# Reshaping a minibinder against a Solanum peptidylprolyl isomerase

The target is a peptidylprolyl isomerase from Solanum: MAEPEIPSEFPYRGRKRQAGEEEEENMNKDDDSDDSDYSIGYDSDDPIFEILEGKADRKIWTQYYREWDESEGFDISVFPGTSFMAGIAQQYDHLTSPKVKQEYTELCKLAIKKFNSENDKMYAFEEIVTVNASFAAGTWYYFTFKARDATVDVDDADAIKTFQALVWHGIDEIIDVDFCRLKKFLTNEDKKNMREERKKKLQQRREAVAKFKQDNPSLVKSFVPRLVIEELSKGKPGGRKAYPGFKIGIRYTCKLQENDKIFDTNIGKGDPLEFRIASGQLIKGWEIGVNGMRVGDKRRITIPPELGYGAKGDGGIVPPDSWLVIEVELIYVDRPTST

The starting minibinder is: MVEALFDLESIERNPHLTEKQKKKEKEEYEKYKDIFEENVKEFDKELEKIEKERGLNAEEVFIIYQQLAKHIYKLFQTEEKVKKLIKDIIELLK

Folding the sequences together gives this model.
Amino acid sequence: MAEPEIPSEFPYRGRKRQAGEEEEENMNKDDDSDDSDYSIGYDSDDPIFEILEGKADRKIWTQYYREWDESEGFDISVFPGTSFMAGIAQQYDHLTSPKVKQEYTELCKLAIKKFNSENDKMYAFEEIVTVNASFAAGTWYYFTFKARDATVDVDDADAIKTFQALVWHGIDEIIDVDFCRLKKFLTNEDKKNMREERKKKLQQRREAVAKFKQDNPSLVKSFVPRLVIEELSKGKPGGRKAYPGFKIGIRYTCKLQENDKIFDTNIGKGDPLEFRIASGQLIKGWEIGVNGMRVGDKRRITIPPELGYGAKGDGGIVPPDSWLVIEVELIYVDRPTST
Amino acid sequence: MVEALFDLESIERNPHLTEKQKKKEKEEYEKYKDIFEENVKEFDKELEKIEKERGLNAEEVFIIYQQLAKHIYKLFQTEEKVKKLIKDIIELLK
């Protein structure tokens, strides 16, 4: 399964402007007191991560889930960067595109109309504050916006209120405003209730994970890599980086760990081996091990059988349950063709 | 490869959706999946032509996938709308 690398603007690195490497040095005020239980509940060892094949930084995932639970998806400041499971992500296109701004504004107007009808109120849309979205076959929008009470003096400080709305926009263009409400603010009682609910959710997840593993022993895979990656040398600074979906050319030597017997190599032979990262054409250990290499990098990748040829081996050349050692140099990175 | 971006399994395993949200997304997908699958094949075919004619670098590929994510619902529509999406994406690369 190819990992989608289609963020709303750029890859995770590019979209997280406020979370650049040099800007994050003390921003993460991971308050170790009460939030430690909460952070543990969103550990990246959750089986959903094993099923999705790959991990983002555990700290980013912990922060993402905490923000989601505390704000019901309306206040999301980080994006974990997993492929097609981008989840809820903050949107920015309305800040630069009048067309997108108009589209979001019309959805917010439908939302405030629903609120007015249900509450016998006369608020008028004024301004978008934030937009979060979950894109799939249709789109869930999480709007935070301001609206002004038309029945109150324009100078009244209480005329403007902040609202939250969850809006579905289907492929058939049907729009369904699930709810529109005044923005929720956490009280101490709210925090207490959320803590109790988090504990309950965490226990339910632990029980579900245990049951899933018990019921599906043959389907459970470890996606925590047991392979060892050693950087042997680095290529040119700023060299083109290999991304999932890209075609790459490599020089390599493959050997059995047990006896160092080389069973495949293209050293000194013709053109580099070409393949497409995350295409499923090669053993998983290769795909994990070359991910993130830059042109000119050399790595040694030690691959356990589960990420190699497994119990079957490979036609008498690779025995059953073999550990592999691959030394690889990335020669070039080309953009993908349709695959 | 575009078909790998979206399927029922990915909806079911999305940790951020409520069961109501998942149900709505699955119903929409099932209703239109045949059109989606045909349009994915056509989109992949058009990308292959572009790669053969001029090639695409890594940044251009990310732009293409970014546009796909923003306009995923167009892959559930007619072949003519898919071709327009491809044309619009290519225009962004110029």

All structures here, and all verdicts on whether a change helps, harms or maintains binding, are computed rather than measured.

## Round 1

What happens if the binder changes proline 15 to alanine in a loop, with lysine 20 to leucine and glutamate 25 to alanine in helix 2? Predicted binding is reduced. Neither design can be placed reliably on the target, so contacts offer no explanation. The starting design remains the incumbent, the best so far.

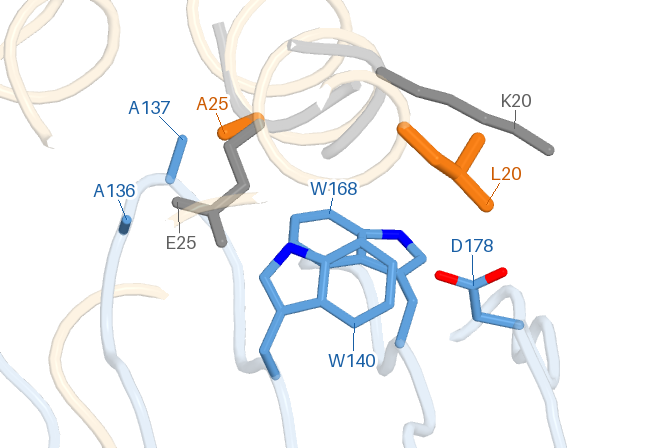
Glutamate 25 to alanine and lysine 20 to leucine are overlaid near target Trp140, Trp168 and Asp178, with old side chains gray, new ones orange and target residues blue. In every panel, a dashed line is a polar contact in that particular model; the discussion ignores those that don't recur across predictions.

## Round 2

How does the binder respond to glutamate 28 to arginine in helix 2 and leucine 68 to alanine in helix 3? Computed binding goes down. There is still no trustworthy arrangement to interpret, and both changes are dropped.

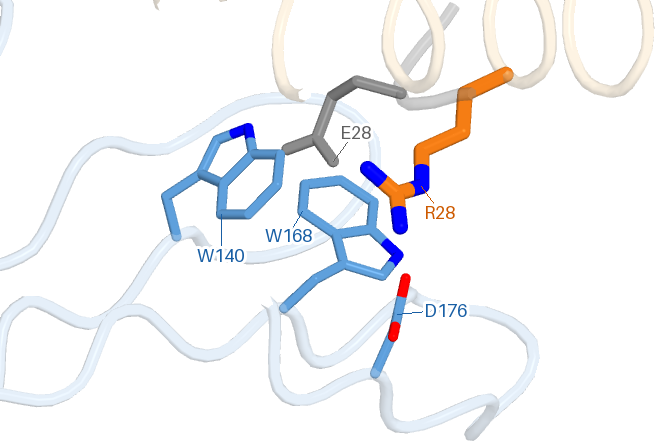
An overlay shows glutamate 28 to arginine beside target Trp140, Trp168 and Asp176.

## Round 3

What about two loop changes, phenylalanine 6 to isoleucine and asparagine 57 to glutamate, plus lysine 70 to tyrosine in helix 3? Predicted binding is essentially unchanged. The binder's placement remains uncertain, and the incumbent stays.

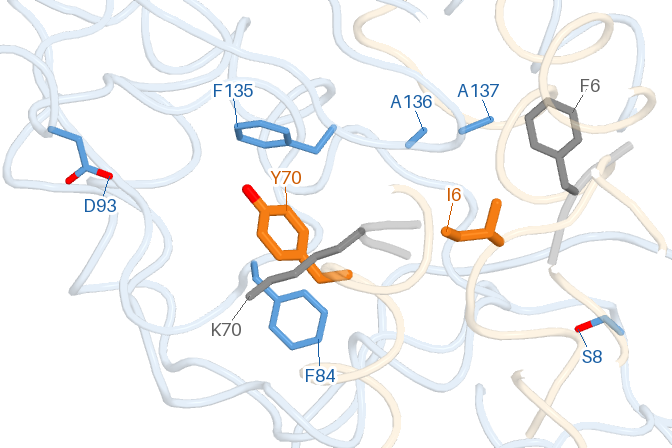
Lysine 70 to tyrosine and phenylalanine 6 to isoleucine appear with target Phe84, Asp93 and Phe135.

## Round 4

What does lysine 24 to valine, in helix 2, do alone? The modelled interaction gets stronger, making this the incumbent. The binder now has a credible position, with its Val24 against the target's Trp140 and Trp168. A compact nonpolar side chain plausibly suits these aromatic strand residues. With no reliable earlier structure, however, we cannot conclude that lysine conflicts with them.

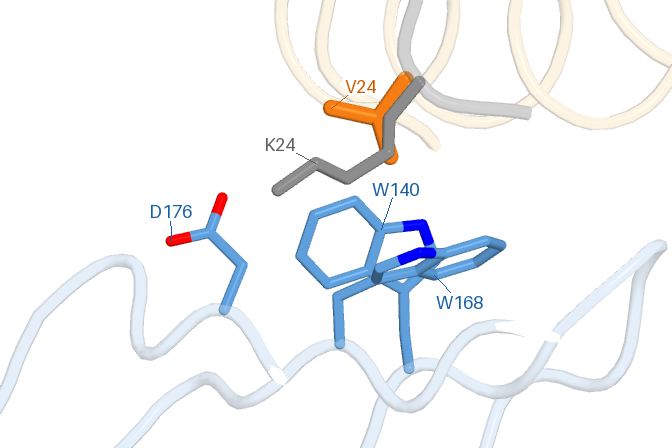
Lysine 24 to valine is shown with target Trp140, Trp168 and Asp176.

## Round 5

What follows from glutamate 3 to isoleucine and asparagine 14 to glutamine, both in loops, with phenylalanine 62 to glutamine in helix 3? Computed binding falls sharply, and the set is discarded. The binder's Glu3 and Asn14 have no lasting partners and its Phe62 only grazes target Gly81, so direct contacts hardly explain why the variant loses its defined position.

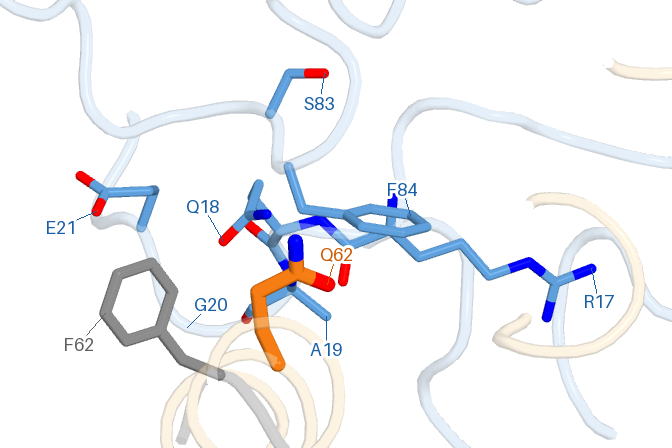
Phenylalanine 62 to glutamine is superimposed near target Ser83 and Phe84.

## Round 6

Which way do glutamate 28 to alanine and glutamate 51 to glutamine, both in helix 2, move binding? The predicted effect is negative, and the incumbent holds. Its Glu28 lies against the target's Ala137, Trp168 and Ile171 and hydrogen-bonds to the Ile171 backbone, while its Glu51 merely brushes target Lys247. Alanine removes a negative charge near target Asp172, but also the reach and the hydrogen bond. That may be a poor trade, though the variant's placement is too uncertain to check.

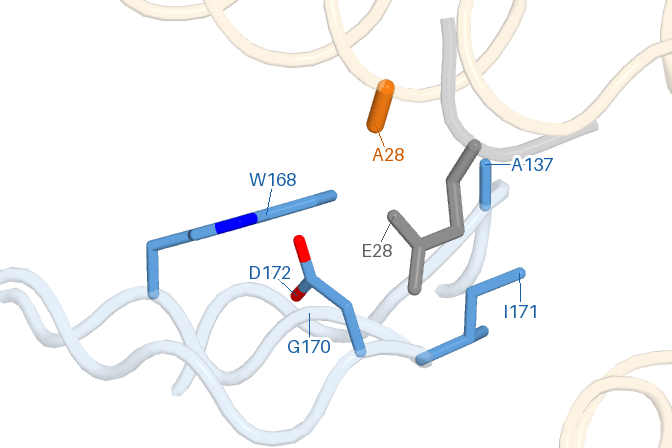
Glutamate 28 to alanine is drawn among target Trp168, Ile171 and Asp172.

## Round 7

What if helix 2 takes glutamate 28 to aspartate and lysine 52 to tyrosine, while helix 3 takes lysine 70 to alanine? This is predicted to destabilize the complex greatly, and nothing is kept. Aspartate retains the charge of the binder's Glu28 with less reach. Removing its Lys70 sacrifices a salt bridge to target Asp93 and packing against target Phe135, whereas its Lys52 has no regular partner. Either the shortening or the lost lysine contacts could explain why the variant has no settled position.

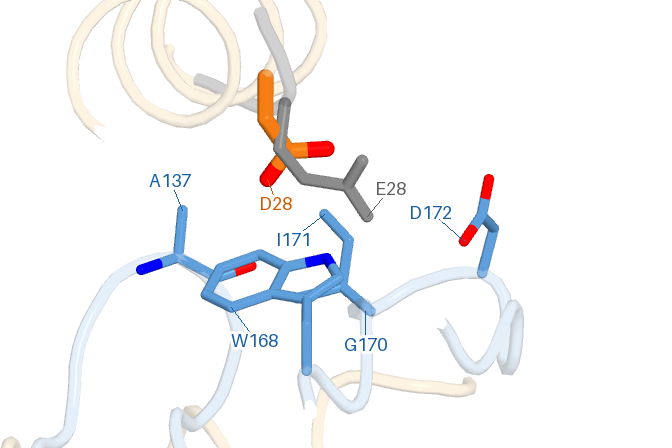
Glutamate 28 to aspartate is overlaid beside target Ala137, Ile171 and Asp172.

## Round 8

How does histidine 16 to phenylalanine in a loop fare alongside phenylalanine 62 to tyrosine and tyrosine 73 to valine in helix 3? Predicted binding is improved, and all three enter the incumbent.

The binder's Phe16 keeps histidine's contacts with target Tyr64, Tyr65 and Trp68, while giving up target Gly87 and a hydrogen bond to the Ala86 backbone. A more hydrophobic ring may suit that aromatic cluster. Binder Val73 rests on target Gly138 and Ile171, which tyrosine only skims, and binder Tyr62 has no stable contact. The binder also shifts, so no single change earns the credit.

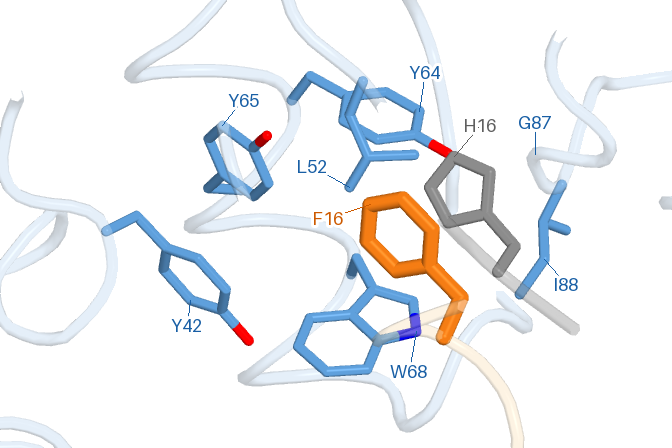
Histidine 16 to phenylalanine is seen with target Tyr64, Tyr65 and Trp68.

## Round 9

What is the effect of glutamate 28 to tyrosine by itself? The modelled interaction gets weaker, so glutamate stays. Tyrosine keeps the packing against target Ala137, Trp168, Gly170 and Ile171, and exchanges the Ile171 backbone hydrogen bond for bonds to Trp168 and Asp172. These attractive local contacts do not explain the decline, but the binder as a whole sits differently, so the cost may lie elsewhere.

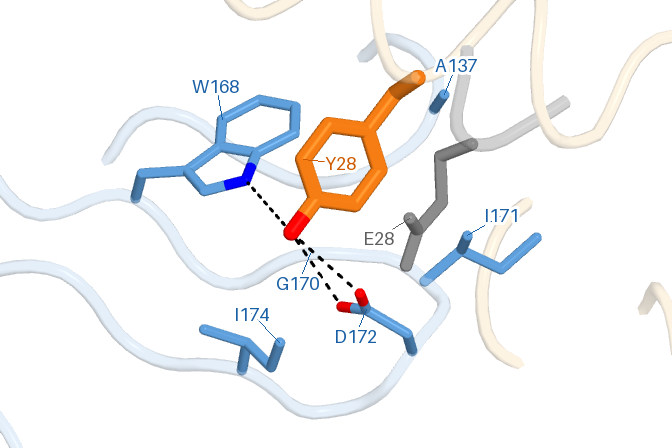
Glutamate 28 to tyrosine is pictured with target Trp168, Ile171 and Asp172.

## Round 10

And tyrosine 32 to glutamate, one turn further along helix 2? Computed binding drops steeply, and the change is rejected. The binder's Tyr32 leans on target Ile171, and with glutamate there, no dependable arrangement emerges. A charged group is probably a poor substitute for a ring covering a hydrophobic side chain.

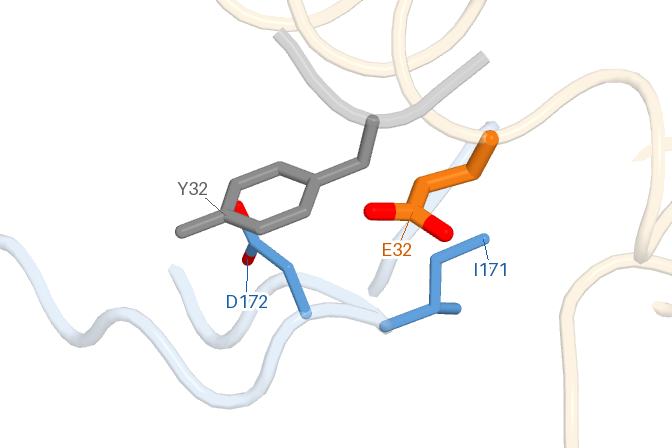
Tyrosine 32 to glutamate appears beside target Ile171 and Asp172.

## Round 11

What comes of asparagine 57 to isoleucine in a loop, with alanine 69 to proline and phenylalanine 76 to tyrosine in helix 3? The predicted effect is strongly negative, and the incumbent stands. Its Asn57 has no persistent contact, its Ala69 lightly meets target Ser83, Phe84 and Phe135, and its Phe76 presses on target Ala137 and Ile171. Proline may disrupt the helix, or the added hydroxyl may suit that nonpolar patch poorly. The variant cannot be positioned reliably enough to tell.

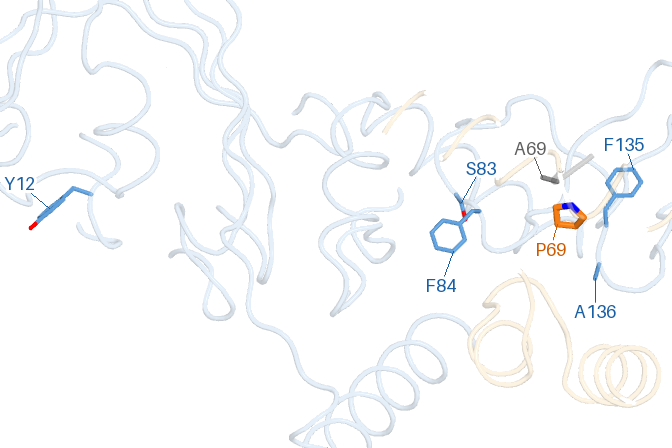
Alanine 69 to proline is shown near target Ser83, Phe84 and Phe135.

## Round 12

Where do the loop changes phenylalanine 16 to histidine and glutamine 77 to glycine lead, together with glutamate 28 to phenylalanine? Predicted binding is greatly reduced, and none is retained. Histidine puts a more polar ring by the target's Tyr64, Tyr65 and Trp68, while a phenylalanine side chain cannot make glutamate's hydrogen bond to target Ile171. The binder's Gln77 has only glancing contacts to lose. With the variant's placement unresolved, the cause stays open.

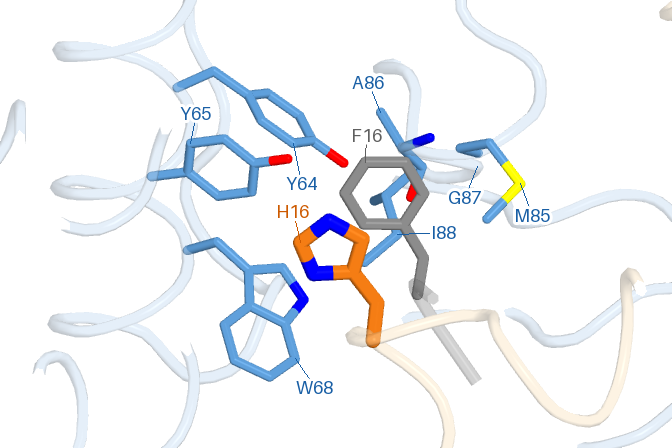
Phenylalanine 16 to histidine is drawn with target Tyr64, Tyr65 and Trp68.

## Round 13

What happens with valine 24 to lysine, accompanied by threonine 18 to serine and leucine 56 to phenylalanine in loops? Computed binding goes up, giving a new incumbent. The binder's Lys24 lies against target Trp140 and Trp168, as valine does, and adds a salt bridge to Asp176. Neither loop position holds a steady contact before or after, but the binder shifts, gaining contacts such as its Ile72 with target Phe84.

Lysine's hydrocarbon stem can cover rings while its tip reaches an acid. Yet round 4 favors valine, so either the preference depends on the surrounding design or the loop changes supply this gain.

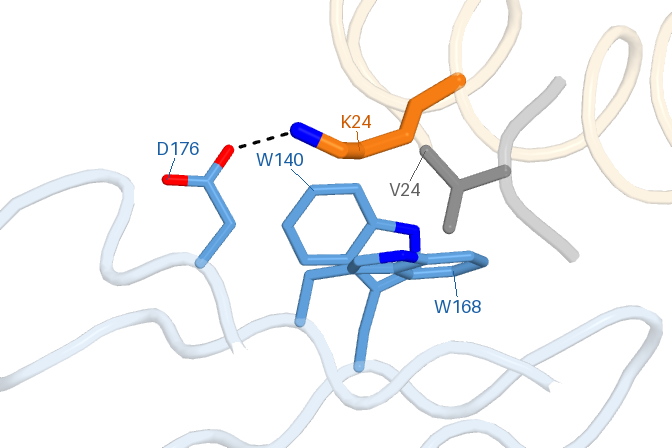
Valine 24 to lysine is pictured beside target Trp140, Trp168 and Asp176.

## Round 14

How do glutamate 59 to tyrosine and isoleucine 63 to leucine, both in helix 3, affect the complex? The modelled interaction stays about level, and the incumbent remains. Position 59 loses a hydrogen bond to target Asn291, and position 63 has no consistent partner either way. Elsewhere, binder Leu5 gains target Leu52 as binder Ala4 leaves target Phe223, perhaps an even exchange.

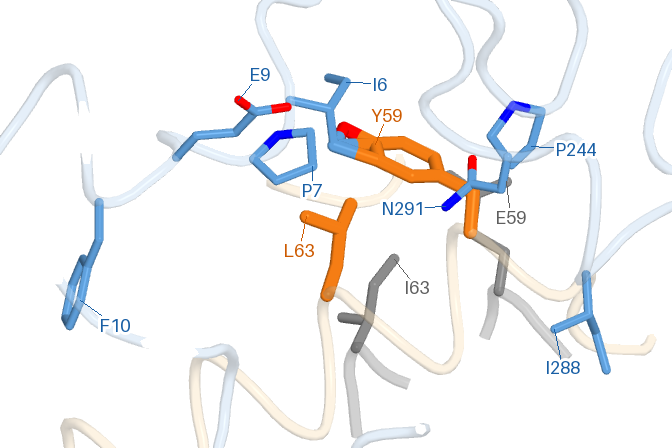
Glutamate 59 to tyrosine and isoleucine 63 to leucine appear with target Phe10, Ile288 and Asn291.

## Round 15

What results from pairing phenylalanine 6 to tyrosine, in a loop, with glutamate 28 to tyrosine? The pair is predicted to stabilize the complex and joins the incumbent. Either ring at position 6 rests on target Ala136. The binder's Tyr28 hydrogen-bonds to target Trp168 and Asp172, replacing an acid that sits close to Asp172's own negative charge. As the binder shifts, its Met1 meets target Arg226, its Glu9 meets target Phe212, and its Arg13 forms a salt bridge with target Asp46, although some helix 2 packing is lost.

The same tyrosine hydrogen bonds accompany a decline in round 9, so relieving repulsion cannot be the whole explanation. The difference presumably involves binder Tyr6 or the changes from round 13.

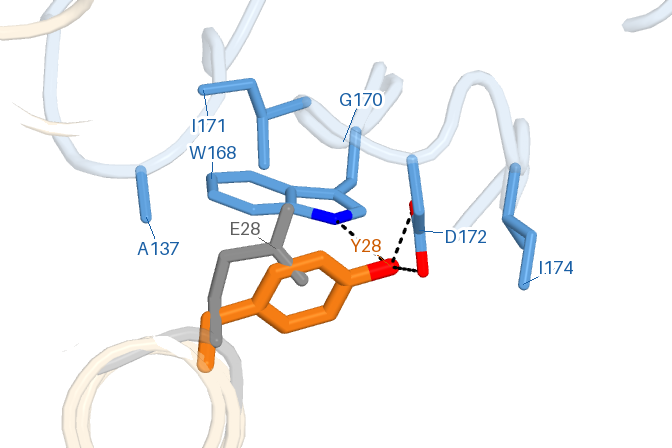
An overlay shows glutamate 28 to tyrosine among target Ala137, Trp168 and Asp172.

## Round 16

What do glutamate 59 to valine and glutamine 66 to methionine do in helix 3? Predicted binding is reduced, and both are set aside. The incumbent's Glu59 now forms a salt bridge with target Lys55, which valine cannot make; it only brushes target Lys284. Methionine also meets target Phe84 more loosely than glutamine does. These losses may contribute, as may a shift that removes the contacts just gained by binder Met1, Glu9 and Arg13.

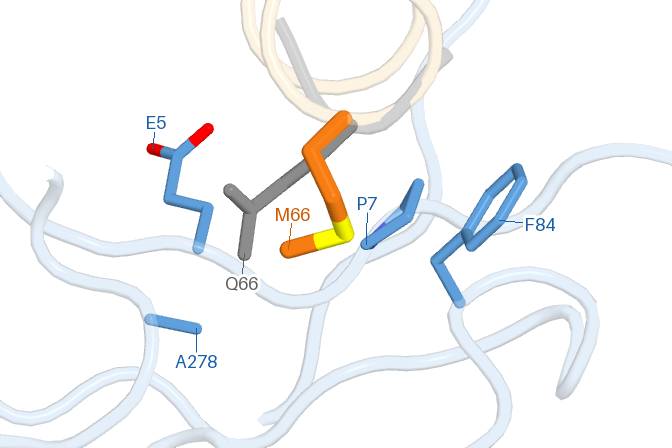
Glutamine 66 to methionine is superimposed near target Pro7 and Phe84.

## Round 17

What about the loop neighbors, phenylalanine 56 to serine and asparagine 57 to leucine? The modelled interaction gets much weaker, so the incumbent is kept. Its Phe56 now lies against target Arg226 and makes backbone hydrogen bonds with Leu227 and Ile229, while its Asn57 just reaches Ile229. Neither replacement stays in contact, and the binder shifts. Serine has the same backbone groups, so the ring may help hold the loop in place, though Leu57 could share the blame.

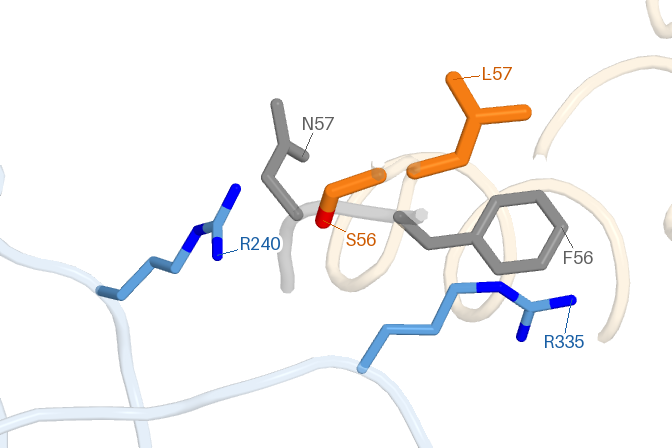
Phenylalanine 56 to serine and asparagine 57 to leucine are overlaid near target Arg240 and Arg335.

## What the predictions favor

The best design comes from round 15, with a confidently modelled interface and far better predicted binding than the start: MVEALYDLESIERNPFLSEKQKKKEKEYYEKYKDIFEENVKEFDKELEKIEKERGFNAEEVYIIYQQLAKHIVKLFQTEEKVKKLIKDIIELLK

It carries Tyr6, Phe16, Ser18, Tyr28, Phe56, Tyr62 and Val73, with position 24 back at its original lysine.

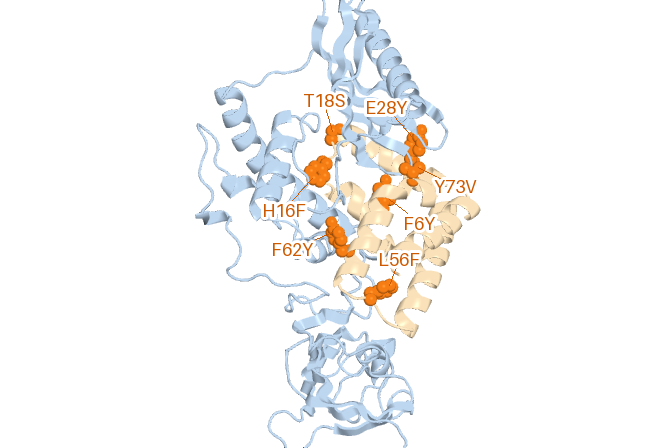
The whole final complex shows the target in pale blue, the binder in pale orange and side chains that differ from the start as orange spheres.

The predictions favor aromatic side chains across several patches. Binder Phe16 meets the target's Tyr64, Tyr65 and Trp68, binder Tyr32 covers target Ile171, and binder Phe76 covers target Ala136 and Ala137. Binder Phe56 lies on target Arg226, and binder Tyr62 on target Ile51 and Leu52, though both find these partners only after their introduction.

Around this packing, the models favor complementary charges. The binder's Arg13 pairs with target Asp43 and Asp46, its Lys20 with Asp178, its Glu51 with Arg226 and its Glu59 with Lys55.

Two binder positions depend on context. Position 24 offers nonpolar surface to target Trp140 and Trp168, with lysine also reaching Asp176. Position 28 appears to need reach and hydrogen bonding, from glutamate or tyrosine according to the rest of the design.

The clearest thing to avoid, by these predictions, is glutamate at binder position 32. Less certainly, because the changes come in groups, they also disfavor proline within helix 3, short side chains at 28, and removing the ring at 56 or the charge at 59 once these engage the target.